# Review of a nanobody against F0F1 ATP synthase subunit epsilon

The target is F0F1 ATP synthase subunit epsilon from Psychroflexus, and the binder is a nanobody, numbered sequentially along the chain shown.

Target sequence: MHLEIVSPEDIILSEEVKSVSVPGMSGEFQILDNHAPVVSVLQKGTIKLDSSVTLPKKSKDKFYEKESKYNFDISGGVIELQDNKVVILID

Starting binder sequence: DVQLVESGGGVVQPGGSLRLSCVASGYTVKDYINGWYRQAPGKEREKVAHIGLLGGKLYADSAKGRFTISRDESKNTVYLQMNSLRPEDTAAYYCRALDPSSYRYYWGQGTLVTVSS

Folding the sequences together gives this model.
């Protein structure tokens, strides 16, 4: 599935990923399903990616590795999923 | 050519309301990530609100509960409804469109909002 993480100022990531975990309002959840549309608010927490993802050079320093995953802390956002594309708008 | 034109700014008293409009041409608003930004004199431009491709909305803390972003695809227009306005909301307000396929940003020229008694 294709993941885009978009900040107010820049596109942080635009890559093919196997999975993404996000901090939903009712707790962390993982996106694996490519068919169900989702629009959900995200709370303060951490976006987690499989460490097999290639991080873009200009935003590589925004991620840290923990427990074999790339981690990116956010203060909030919204996640939109449709047609195998995931867009995360962050604060 | 992509063009964004803001309108609806003006002078209002504290507690008042304004509705800003951003009319787009050269693209369809549902295909871009749209947002409103503002810049007060002597300050950096700051995010106010964004609306994503599927209608997901994100607000700055200063706007939550008072401002609403929306779009009307039939008029190719993005709106910012501003309620309970305060003097600190005084700024030039800009709409922005982000093309997710080309990573290009397009800005309007701005509309001025002044909140004073």
């Amino acid at each position: 599935m294709h993941l885009e993480i978009v900040s107010p100022e820049d596109i942080i990531l635009s890559e093919e990923v196997k999975s993404v975990s996000v901090p939903g309002m009712s707790g962390e959840f993982q996106i694996l399903d490519n068919h169900a549309p989702v629009v959900s608010v995200l709370q303060k927490g951490t976006i987690k990616l499989d460490s097999s993802v290639t991080l873009p050079k200009k935003s590589k320093d925004k991620f840290y590795e923990k427990e074999s995953k790339y981690n990116f802390d956010i203060s909030g956002g919204v996640i939109e999923l449709q047609d195998n594309k995931v867009v995360i708008l962050i604060d | 050519d992509v063009q964004l034109v803001e309108s609806g700014g003006g002078v209002v008293q504290p507690g008042g309301s304004l509705r800003l409009s951003c009319v787009a041409s050269g693209y369809t608003v549902k295909d871009y990530i749209n947002g409103w930004y503002r810049q007060a004199p002597g300050k950096e431009r700051e995010k106010v609100a964004h609306i994503g491709l599927l209608g997901g909305k994100l607000y700055a803390d200063s706007a939550k509960g008072r401002f609403t972003i929306s779009r009307d695809e039939s008029k190719n227009t993005v709106y910012l409804q501003m309620n309970s306005l305060r003097p600190e909301d005084t700024a030039a307000y800009y709409c922005r469109a982000l093309d997710p396929s080309s990573y290009r940003y397009y800005w309007g020229q701005g509309t001025l909002v002044t909140v004073s008694s």

Every structure and every binding effect described here is computed by a model; none has been measured at the bench.

## 1. G56A, L58N and Y103R

The first mutant makes three changes to the starting design, the first parent: G56A and L58N in CDR2, and Y103R in CDR3. Regarding the target, this triple mutant is predicted to be a worse binder than the parent, so the parent stays. In the parent, G56 gives a backbone hydrogen bond to the target's E80, L58 packs against G77, L89, I90 and D91, and Y103 packs on I11 and hydrogen-bonds to S14. The model does not settle on a placement for the mutant, so the new contacts are unknown. Swapping apolar L58 for polar asparagine probably suits the target's L89 and I90 poorly, but the three changes cannot be separated here.

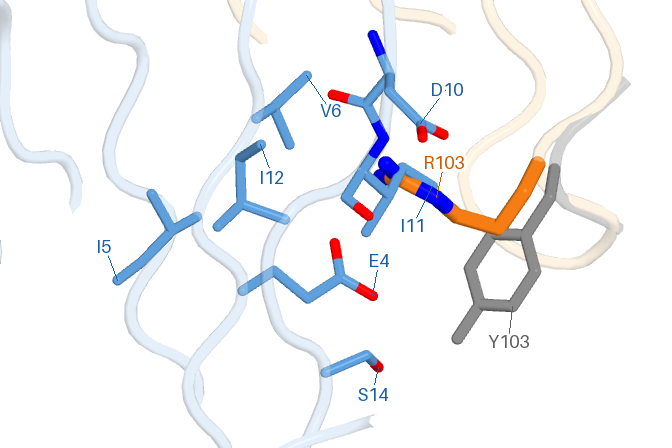
The Y103R change laid onto the earlier design's pose, with the old side chain in gray, the new one in orange and the target's E4, I5, V6, D10, I11, I12 and S14 in blue. Here and below, any dashes link polar atoms that lie close in one sampled model; the text goes by what most predictions agree on, which may be fewer bonds.

## 2. G56I

This mutant changes one CDR2 position of the starting design, G56I. By prediction, the change appears to compromise binding badly, and the parent is kept. G56 offers the target's E80 a hydrogen bond from its backbone, with no side chain in the way. Isoleucine could in principle make the same backbone bond, but the model finds no reliable pose in which to check. The likely problem is size: a branched side chain now has to fit where there was none.

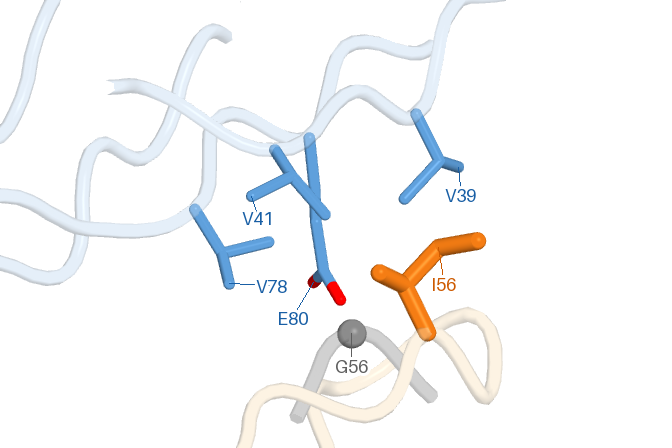
The G56I change, shown with the target's V39, V41, V78 and E80.

## 3. L53T

Here the starting design takes a single CDR2 change, L53T. The mutant is predicted to bind more tightly than its parent, by a plain margin, and L53T is carried forward. L53 had only a backbone hydrogen bond to the target's E80. T53 instead hydrogen-bonds to E4 and K85, a sensible match, since threonine is polar and leucine's side chain is not. Nearby contacts move too: L54 gains K85 and V87 but gives up V39 and its backbone bond to E80, R96 adds a bond to the backbone of E9, and I33 loses L89.

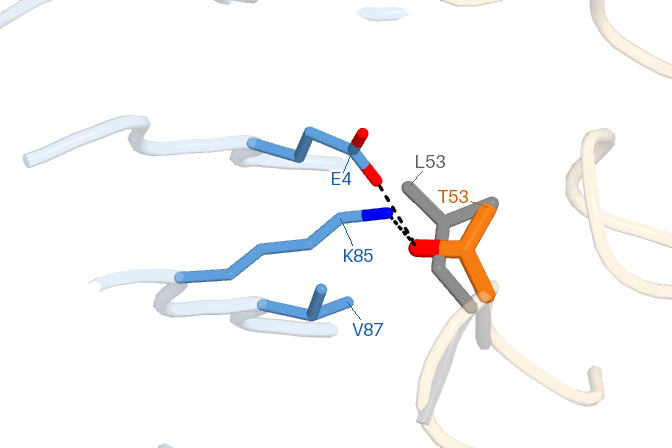
The L53T change, with the old binder laid onto the new pose and the target's E4, K85 and V87 drawn.

## 4. G52L

With T53 in the parent, the next mutant changes its CDR2 neighbor, G52L. When you put this change into the binder, predicted affinity for the target falls, and the parent is retained. G52 makes only marginal contact with the target's V87 and L89, whereas L52 packs on V78, E80 and L89. That local gain comes with a shifted pose. T53 loses its hydrogen bonds to E4 and K85 and bonds to E80 instead, while I33 lets go of V6 and L54 picks up V39. The lost polar contacts may outweigh the added packing.

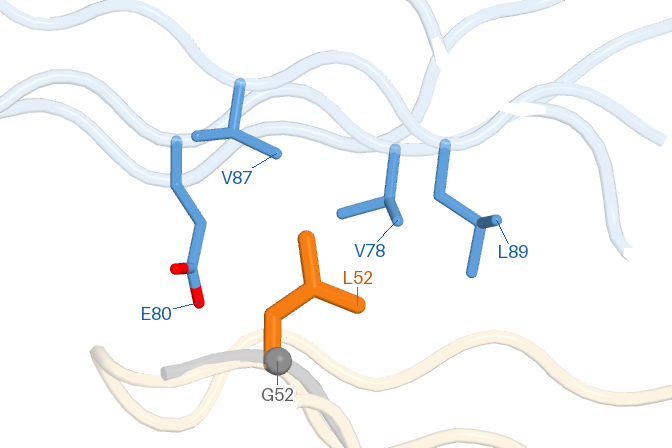
The G52L change, with the old binder laid onto the new pose and the target's V78, E80, V87 and L89 drawn.

## 5. L54W

This mutant keeps T53 and makes one change in CDR2, L54W. Regarding the target, it is predicted to be a far worse binder than the parent, which therefore stands. L54 is well buried in contacts, packing on the target's E80, L81, Q82, K85 and V87. No dependable pose emerges for W54, so its own contacts cannot be described. Tryptophan is also largely apolar, which makes its much greater bulk the more likely difficulty.

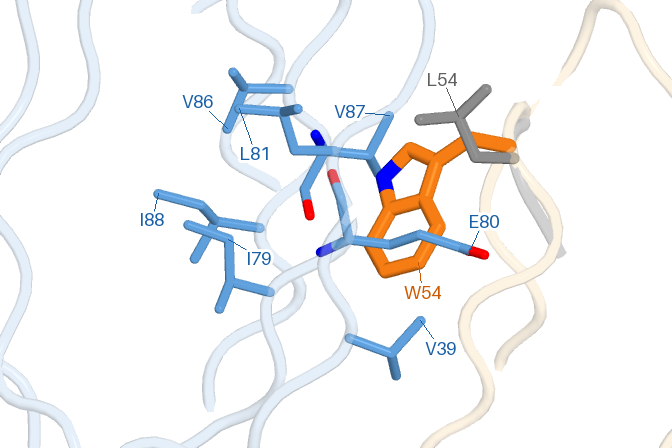
The L54W change laid onto the earlier design's pose, with the target's V39, I79, E80, L81, V86, V87 and I88 drawn.

## 6. Y103K

The change now moves to CDR3: Y103K, in the parent carrying T53. By prediction, it appears to improve binding plainly, and K103 joins T53 in the new parent. Y103 had the busier set of contacts, packing on the target's I11, L13, S14 and P56 and hydrogen-bonding to the S14 backbone and to E15. K103 keeps only the packing on I11. Elsewhere, T53 trades its bonds to E4 and K85 for a backbone bond to E80, L54 gains V39, and I33 moves from V6 to L89. These contacts do not explain the improvement.

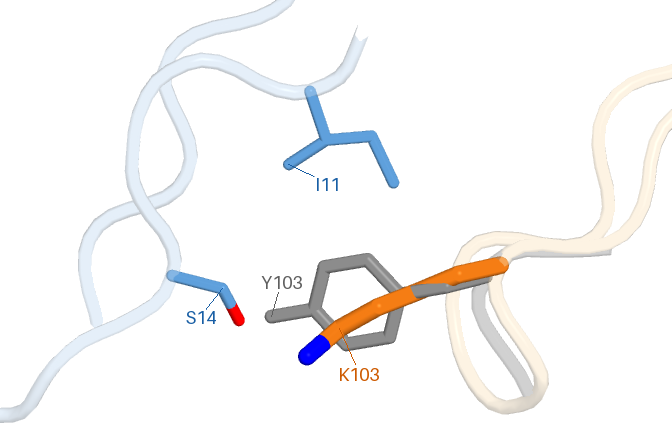
The Y103K change, with the old binder laid onto the new pose and the target's I11 and S14 drawn.

## 7. G56A

The CDR2 change G56A, seen earlier alongside two others, is now made alone in the parent with T53 and K103. This mutant is predicted to bind much more loosely than its parent, and the change is dropped. G56 again supplies a backbone hydrogen bond to the target's E80. With A56 the modelled pose is too uncertain to say whether that bond survives. Alanine adds only a methyl group, so the result suggests that even a very small side chain is unwelcome here.

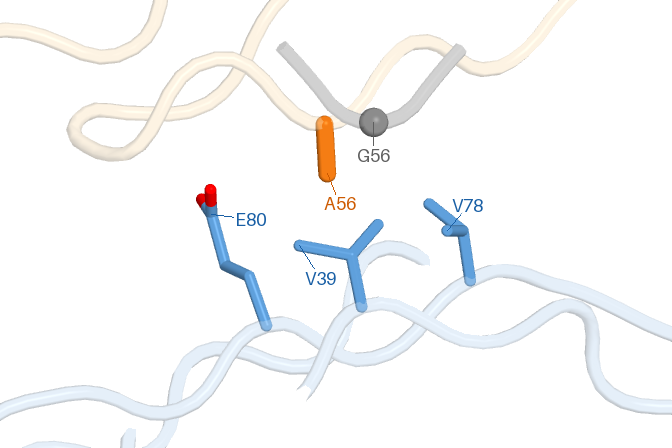
The G56A change, shown with the target's V39, V78 and E80.

## 8. R96I

This mutant changes a CDR3 residue, R96I. When you put it into the binder, predicted affinity for the target falls sharply, and the parent keeps its arginine. The side chain of R96 hydrogen-bonds to the backbone of the target's P8. Isoleucine's side chain cannot form a hydrogen bond, which probably accounts for at least part of the loss. The model gives no trustworthy pose for I96, so any replacement contact remains unknown.

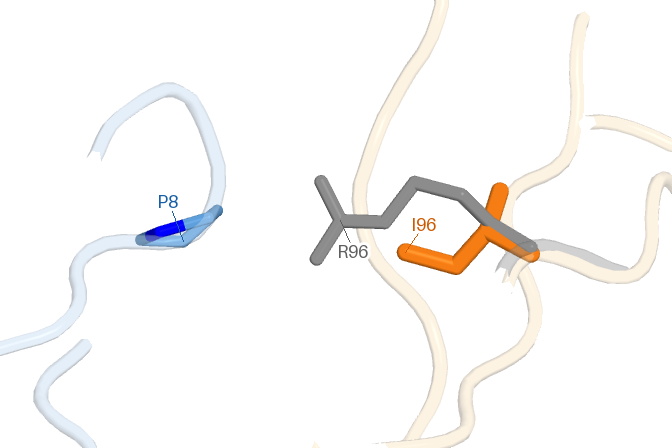
The R96I change laid onto the earlier design's pose, with the target's P8 drawn.

## 9. G52L, T53M and P100L

Three changes arrive together: G52L and T53M in CDR2, and P100L in CDR3. Regarding the target, this mutant is predicted to be a far better binder than the parent, and all three changes are carried forward with K103. L52 packs on the target's V78, E80 and L89, where G52 made only slight contact. M53 keeps the backbone hydrogen bond to E80 that T53 made and adds packing on V87. L100 packs on E4, I11 and V87, where P100 made little contact. H50 also gains L89, while I33 loses L89 and L54 loses L81. Added apolar contact is a plausible reason, but no single change can claim the credit, and G52L alone did not help an earlier parent.

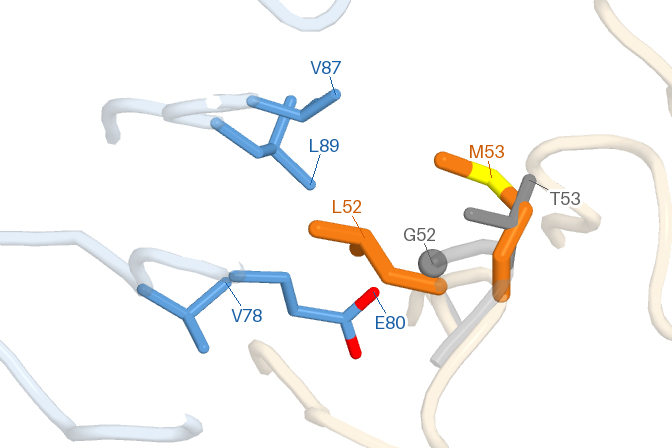
The G52L and T53M changes, shown with the target's V78, E80, V87 and L89.

## 10. L52R

The new CDR2 leucine is now replaced in turn, L52R. By prediction, this appears to compromise binding severely, and L52 stays in the parent. L52 packs on the target's V78, E80 and L89. E80 might seem to invite a positive charge, but V78 and L89 are apolar, and placing arginine's charge beside them is probably costly. No firm pose is available for R52, so a contact with E80 can be neither confirmed nor excluded.

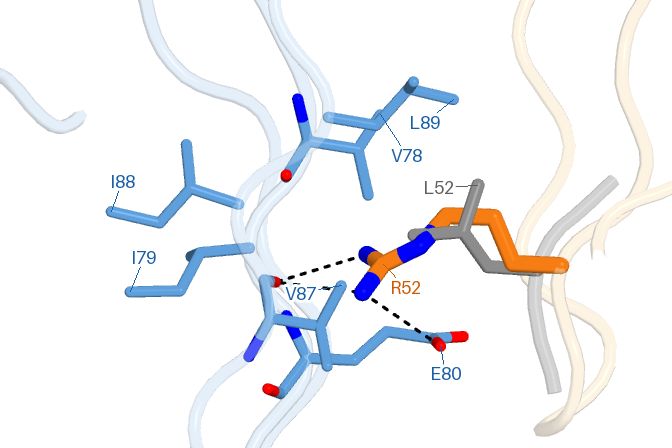
The L52R change, shown with the target's V78, I79, E80, V87, I88 and L89.

## 11. K57T

Still in CDR2, this mutant carries K57T. It is predicted to bind about as tightly as its parent, which is left unchanged. K57 only grazes the target's V78, and T57 does the same. With so little contact before or after, exchanging a long charged side chain for a short polar one would be expected to matter little.

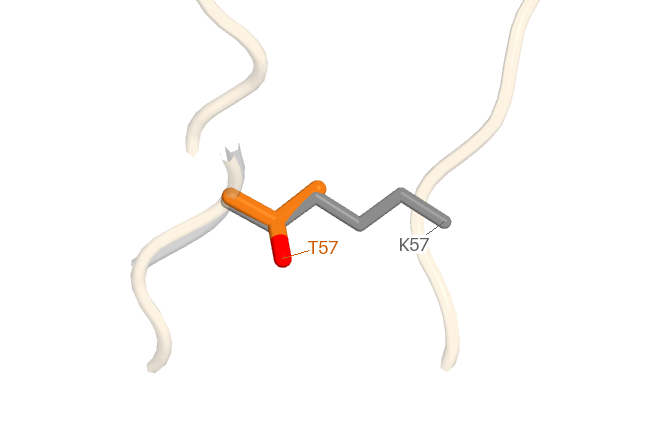
The K57T change, with no target residue close enough to be drawn.

## 12. L52F

Position 52 in CDR2 is changed again, this time to another apolar residue: L52F. When you put it into the binder, predicted affinity for the target falls steeply, and the parent's leucine remains. The modelled F52 packs on the target's V78, E80 and L89, exactly the residues L52 touches. The contacts therefore do not explain the drop. Phenylalanine's larger aromatic ring may simply fit less well.

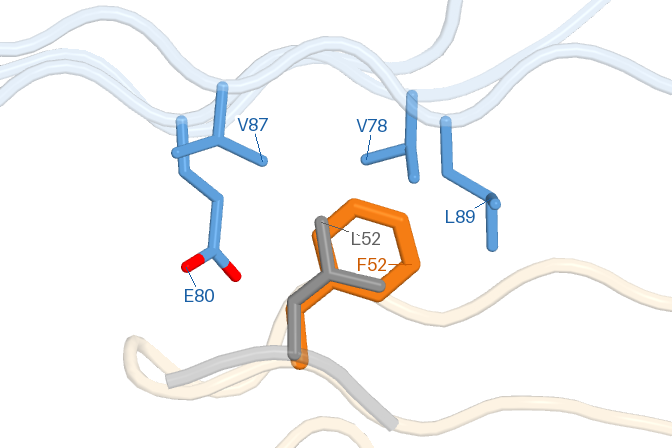
The L52F change, shown with the target's V78, E80, V87 and L89.

## 13. H50L

This mutant makes another CDR2 change, H50L. Regarding the target, it is predicted to be about as good a binder as the parent, and H50 is kept. Histidine and leucine both pack on the target's P8 and L89, so the main contacts carry over. One small drawback appears in the model: the binder's D61 now lies near the target's D91, and like charges repel. The even outcome suggests that packing matters more here than histidine's polarity.

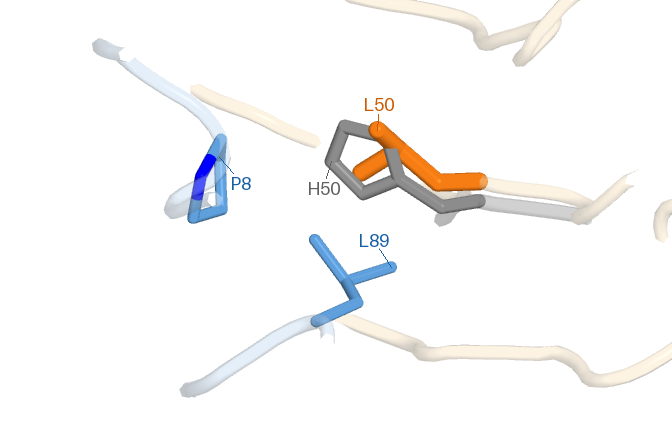
The H50L change, shown with the target's P8 and L89.

## 14. L98G

In CDR3, the change is L98G. By prediction, it appears to compromise binding to a plain degree, and the parent goes forward as it was. L98 packs on the target's I11. Glycine has no side chain to do this, and G98 holds no lasting contact with the target. Losing that apolar contact is the likely cause.

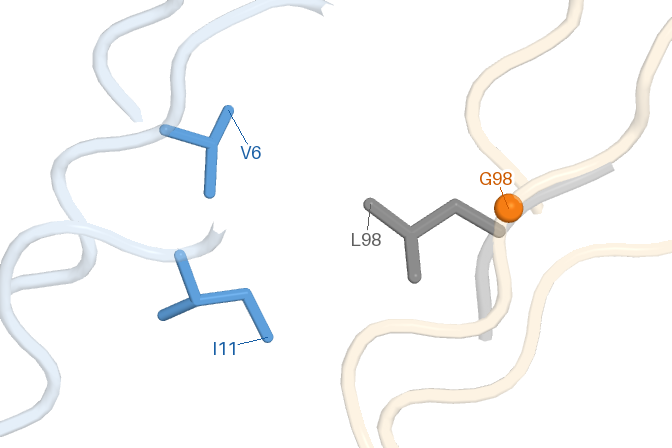
The L98G change, shown with the target's V6 and I11.

## 15. L58P

Back in CDR2, this mutant carries L58P. It is predicted to bind more loosely than its parent, by a plain margin, and L58 is retained. L58 packs on the target's G77, L89 and D91. P58 still reaches L89 and adds V78, but it gives up G77 and D91, and neighboring L52 loses V78. Proline is apolar too, so the smaller side chain's poorer coverage is a more likely explanation than polarity.

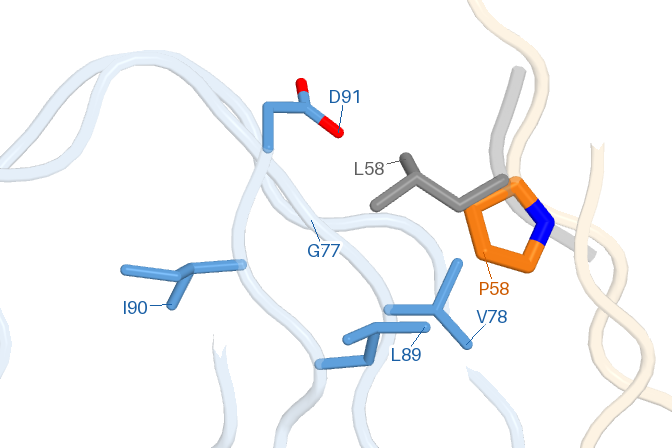
The L58P change, shown with the target's G77, V78, L89, I90 and D91.

## 16. L52N, K57V and L58K

Three CDR2 changes are made at once: L52N, K57V and L58K. When you put them into the binder, predicted affinity for the target falls heavily, and the parent stands. L52 packs on the target's V78, E80 and L89, L58 on G77, L89 and D91, and K57 barely meets V78. The model cannot place the mutant with confidence. Putting polar asparagine and charged lysine against a largely apolar surface is a likely cause, though the shares cannot be divided.

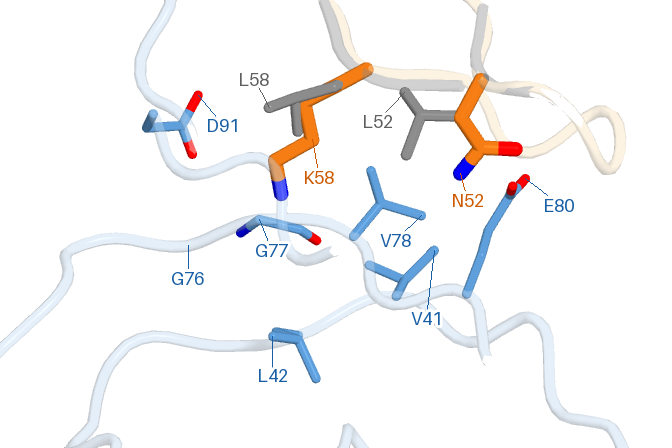
The L58K and L52N changes laid onto the earlier design's pose, with the target's V41, L42, G76, G77, V78, E80 and D91 drawn.

## 17. G56Y

The CDR2 glycine is changed once more, G56Y. Regarding the target, the mutant is predicted to be a far worse binder than the parent, so G56 remains. The parent's backbone hydrogen bond to the target's E80 cannot be traced in the mutant, whose pose is unreliable. Tyrosine is far larger than glycine, and crowding is again the simplest inference.

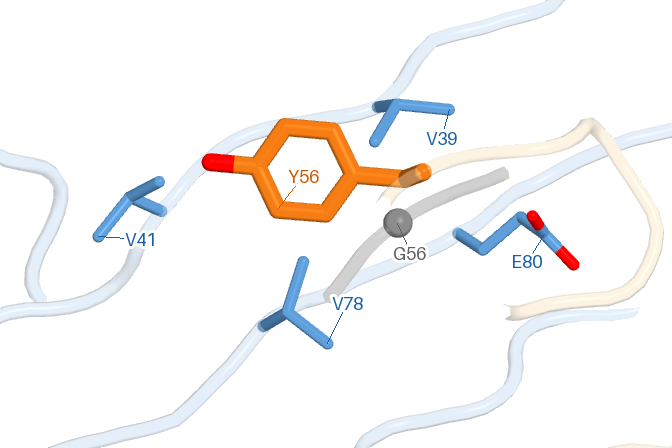
The G56Y change, shown with the target's V39, V41, V78 and E80.

## 18. L52I, G56F and R96M

This mutant combines L52I and G56F in CDR2 with R96M in CDR3. By prediction, the set appears to compromise binding strongly, and none of it is adopted. The parent's L52 packs on the target's V78, E80 and L89, G56 bonds through its backbone to E80, and R96 bonds through its side chain to the backbone of P8. The mutant's pose is unresolved. Methionine cannot replace arginine's charge, and phenylalanine brings bulk to position 56, but the individual effects stay mixed.

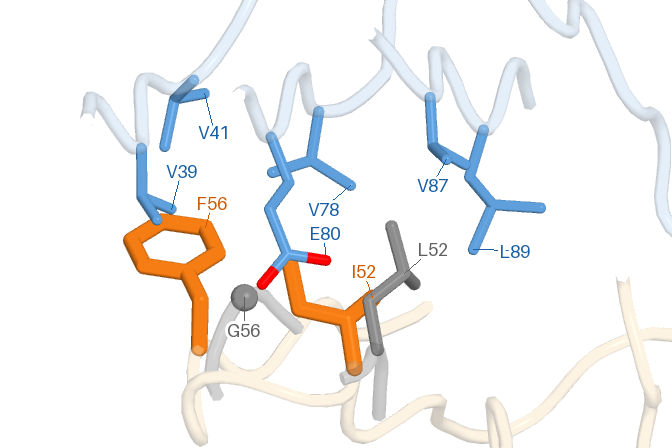
The L52I and G56F changes, shown with the target's V39, V41, V78, E80, V87 and L89.

## 19. Y105F

This mutant makes a CDR3 change, Y105F. It is predicted to bind about as tightly as its parent, and Y105 stays. In this parent Y105 only skims the target's E9, D10 and I11, while F105 packs on D10. Removing the hydroxyl therefore costs no hydrogen bond seen in the parent's pose, which fits the even result.

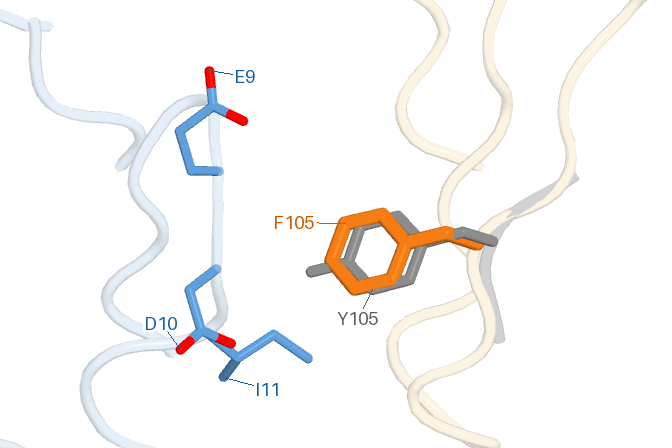
The Y105F change, shown with the target's E9, D10 and I11.

## The final design and what this target wants

The best design is the mutant with G52L, T53M and P100L on top of Y103K. Relative to the start it carries G52L, L53M, P100L and Y103K, and its predicted binding is far better.

Final binder sequence: DVQLVESGGGVVQPGGSLRLSCVASGYTVKDYINGWYRQAPGKEREKVAHILMLGGKLYADSAKGRFTISRDESKNTVYLQMNSLRPEDTAAYYCRALDLSSKRYYWGQGTLVTVSS

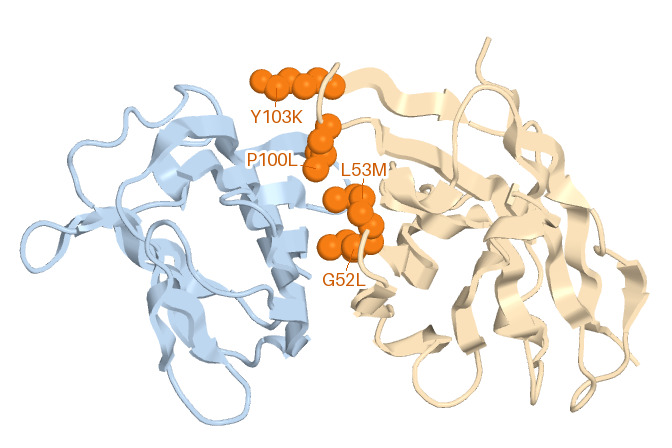
The whole final complex, with the target in pale blue, the binder in pale orange and the side chains that differ from the start as orange spheres.

The predictions favor an apolar CDR2 surface against the target's V78, V87 and L89. Leucine is the best choice seen at 52 in the final setting: arginine and phenylalanine are both predicted to be far worse, while asparagine and isoleucine appeared only in failing combinations. Its benefit seems to depend on context, since G52L alone lowered predicted binding earlier. Keep leucine at 54 and 58 as well. Tryptophan at 54 and proline at 58 are each disfavored, and polar or charged residues at 58 fared poorly only in company.

Keep G56 free of any side chain. Alanine, isoleucine and tyrosine each cost much predicted affinity alone, whatever their size. At 53, threonine improved on leucine, and methionine came in with the best combination, so its own share is unknown.

In CDR3, keep a hydrogen-bonding side chain at 96 for the P8 backbone; arginine is the one that works here. Keep an apolar side chain at 98 for I11. Leucine at 100 looks useful but was never isolated. Lysine at 103 is favored over tyrosine, for reasons the contacts leave open.

Positions 50, 57 and 105 tolerate the single changes tried, so they offer room for other needs. Framework Y37 and K47 contact P8, and K47 also forms a salt bridge with D91; neither was varied, so keeping them is the cautious choice.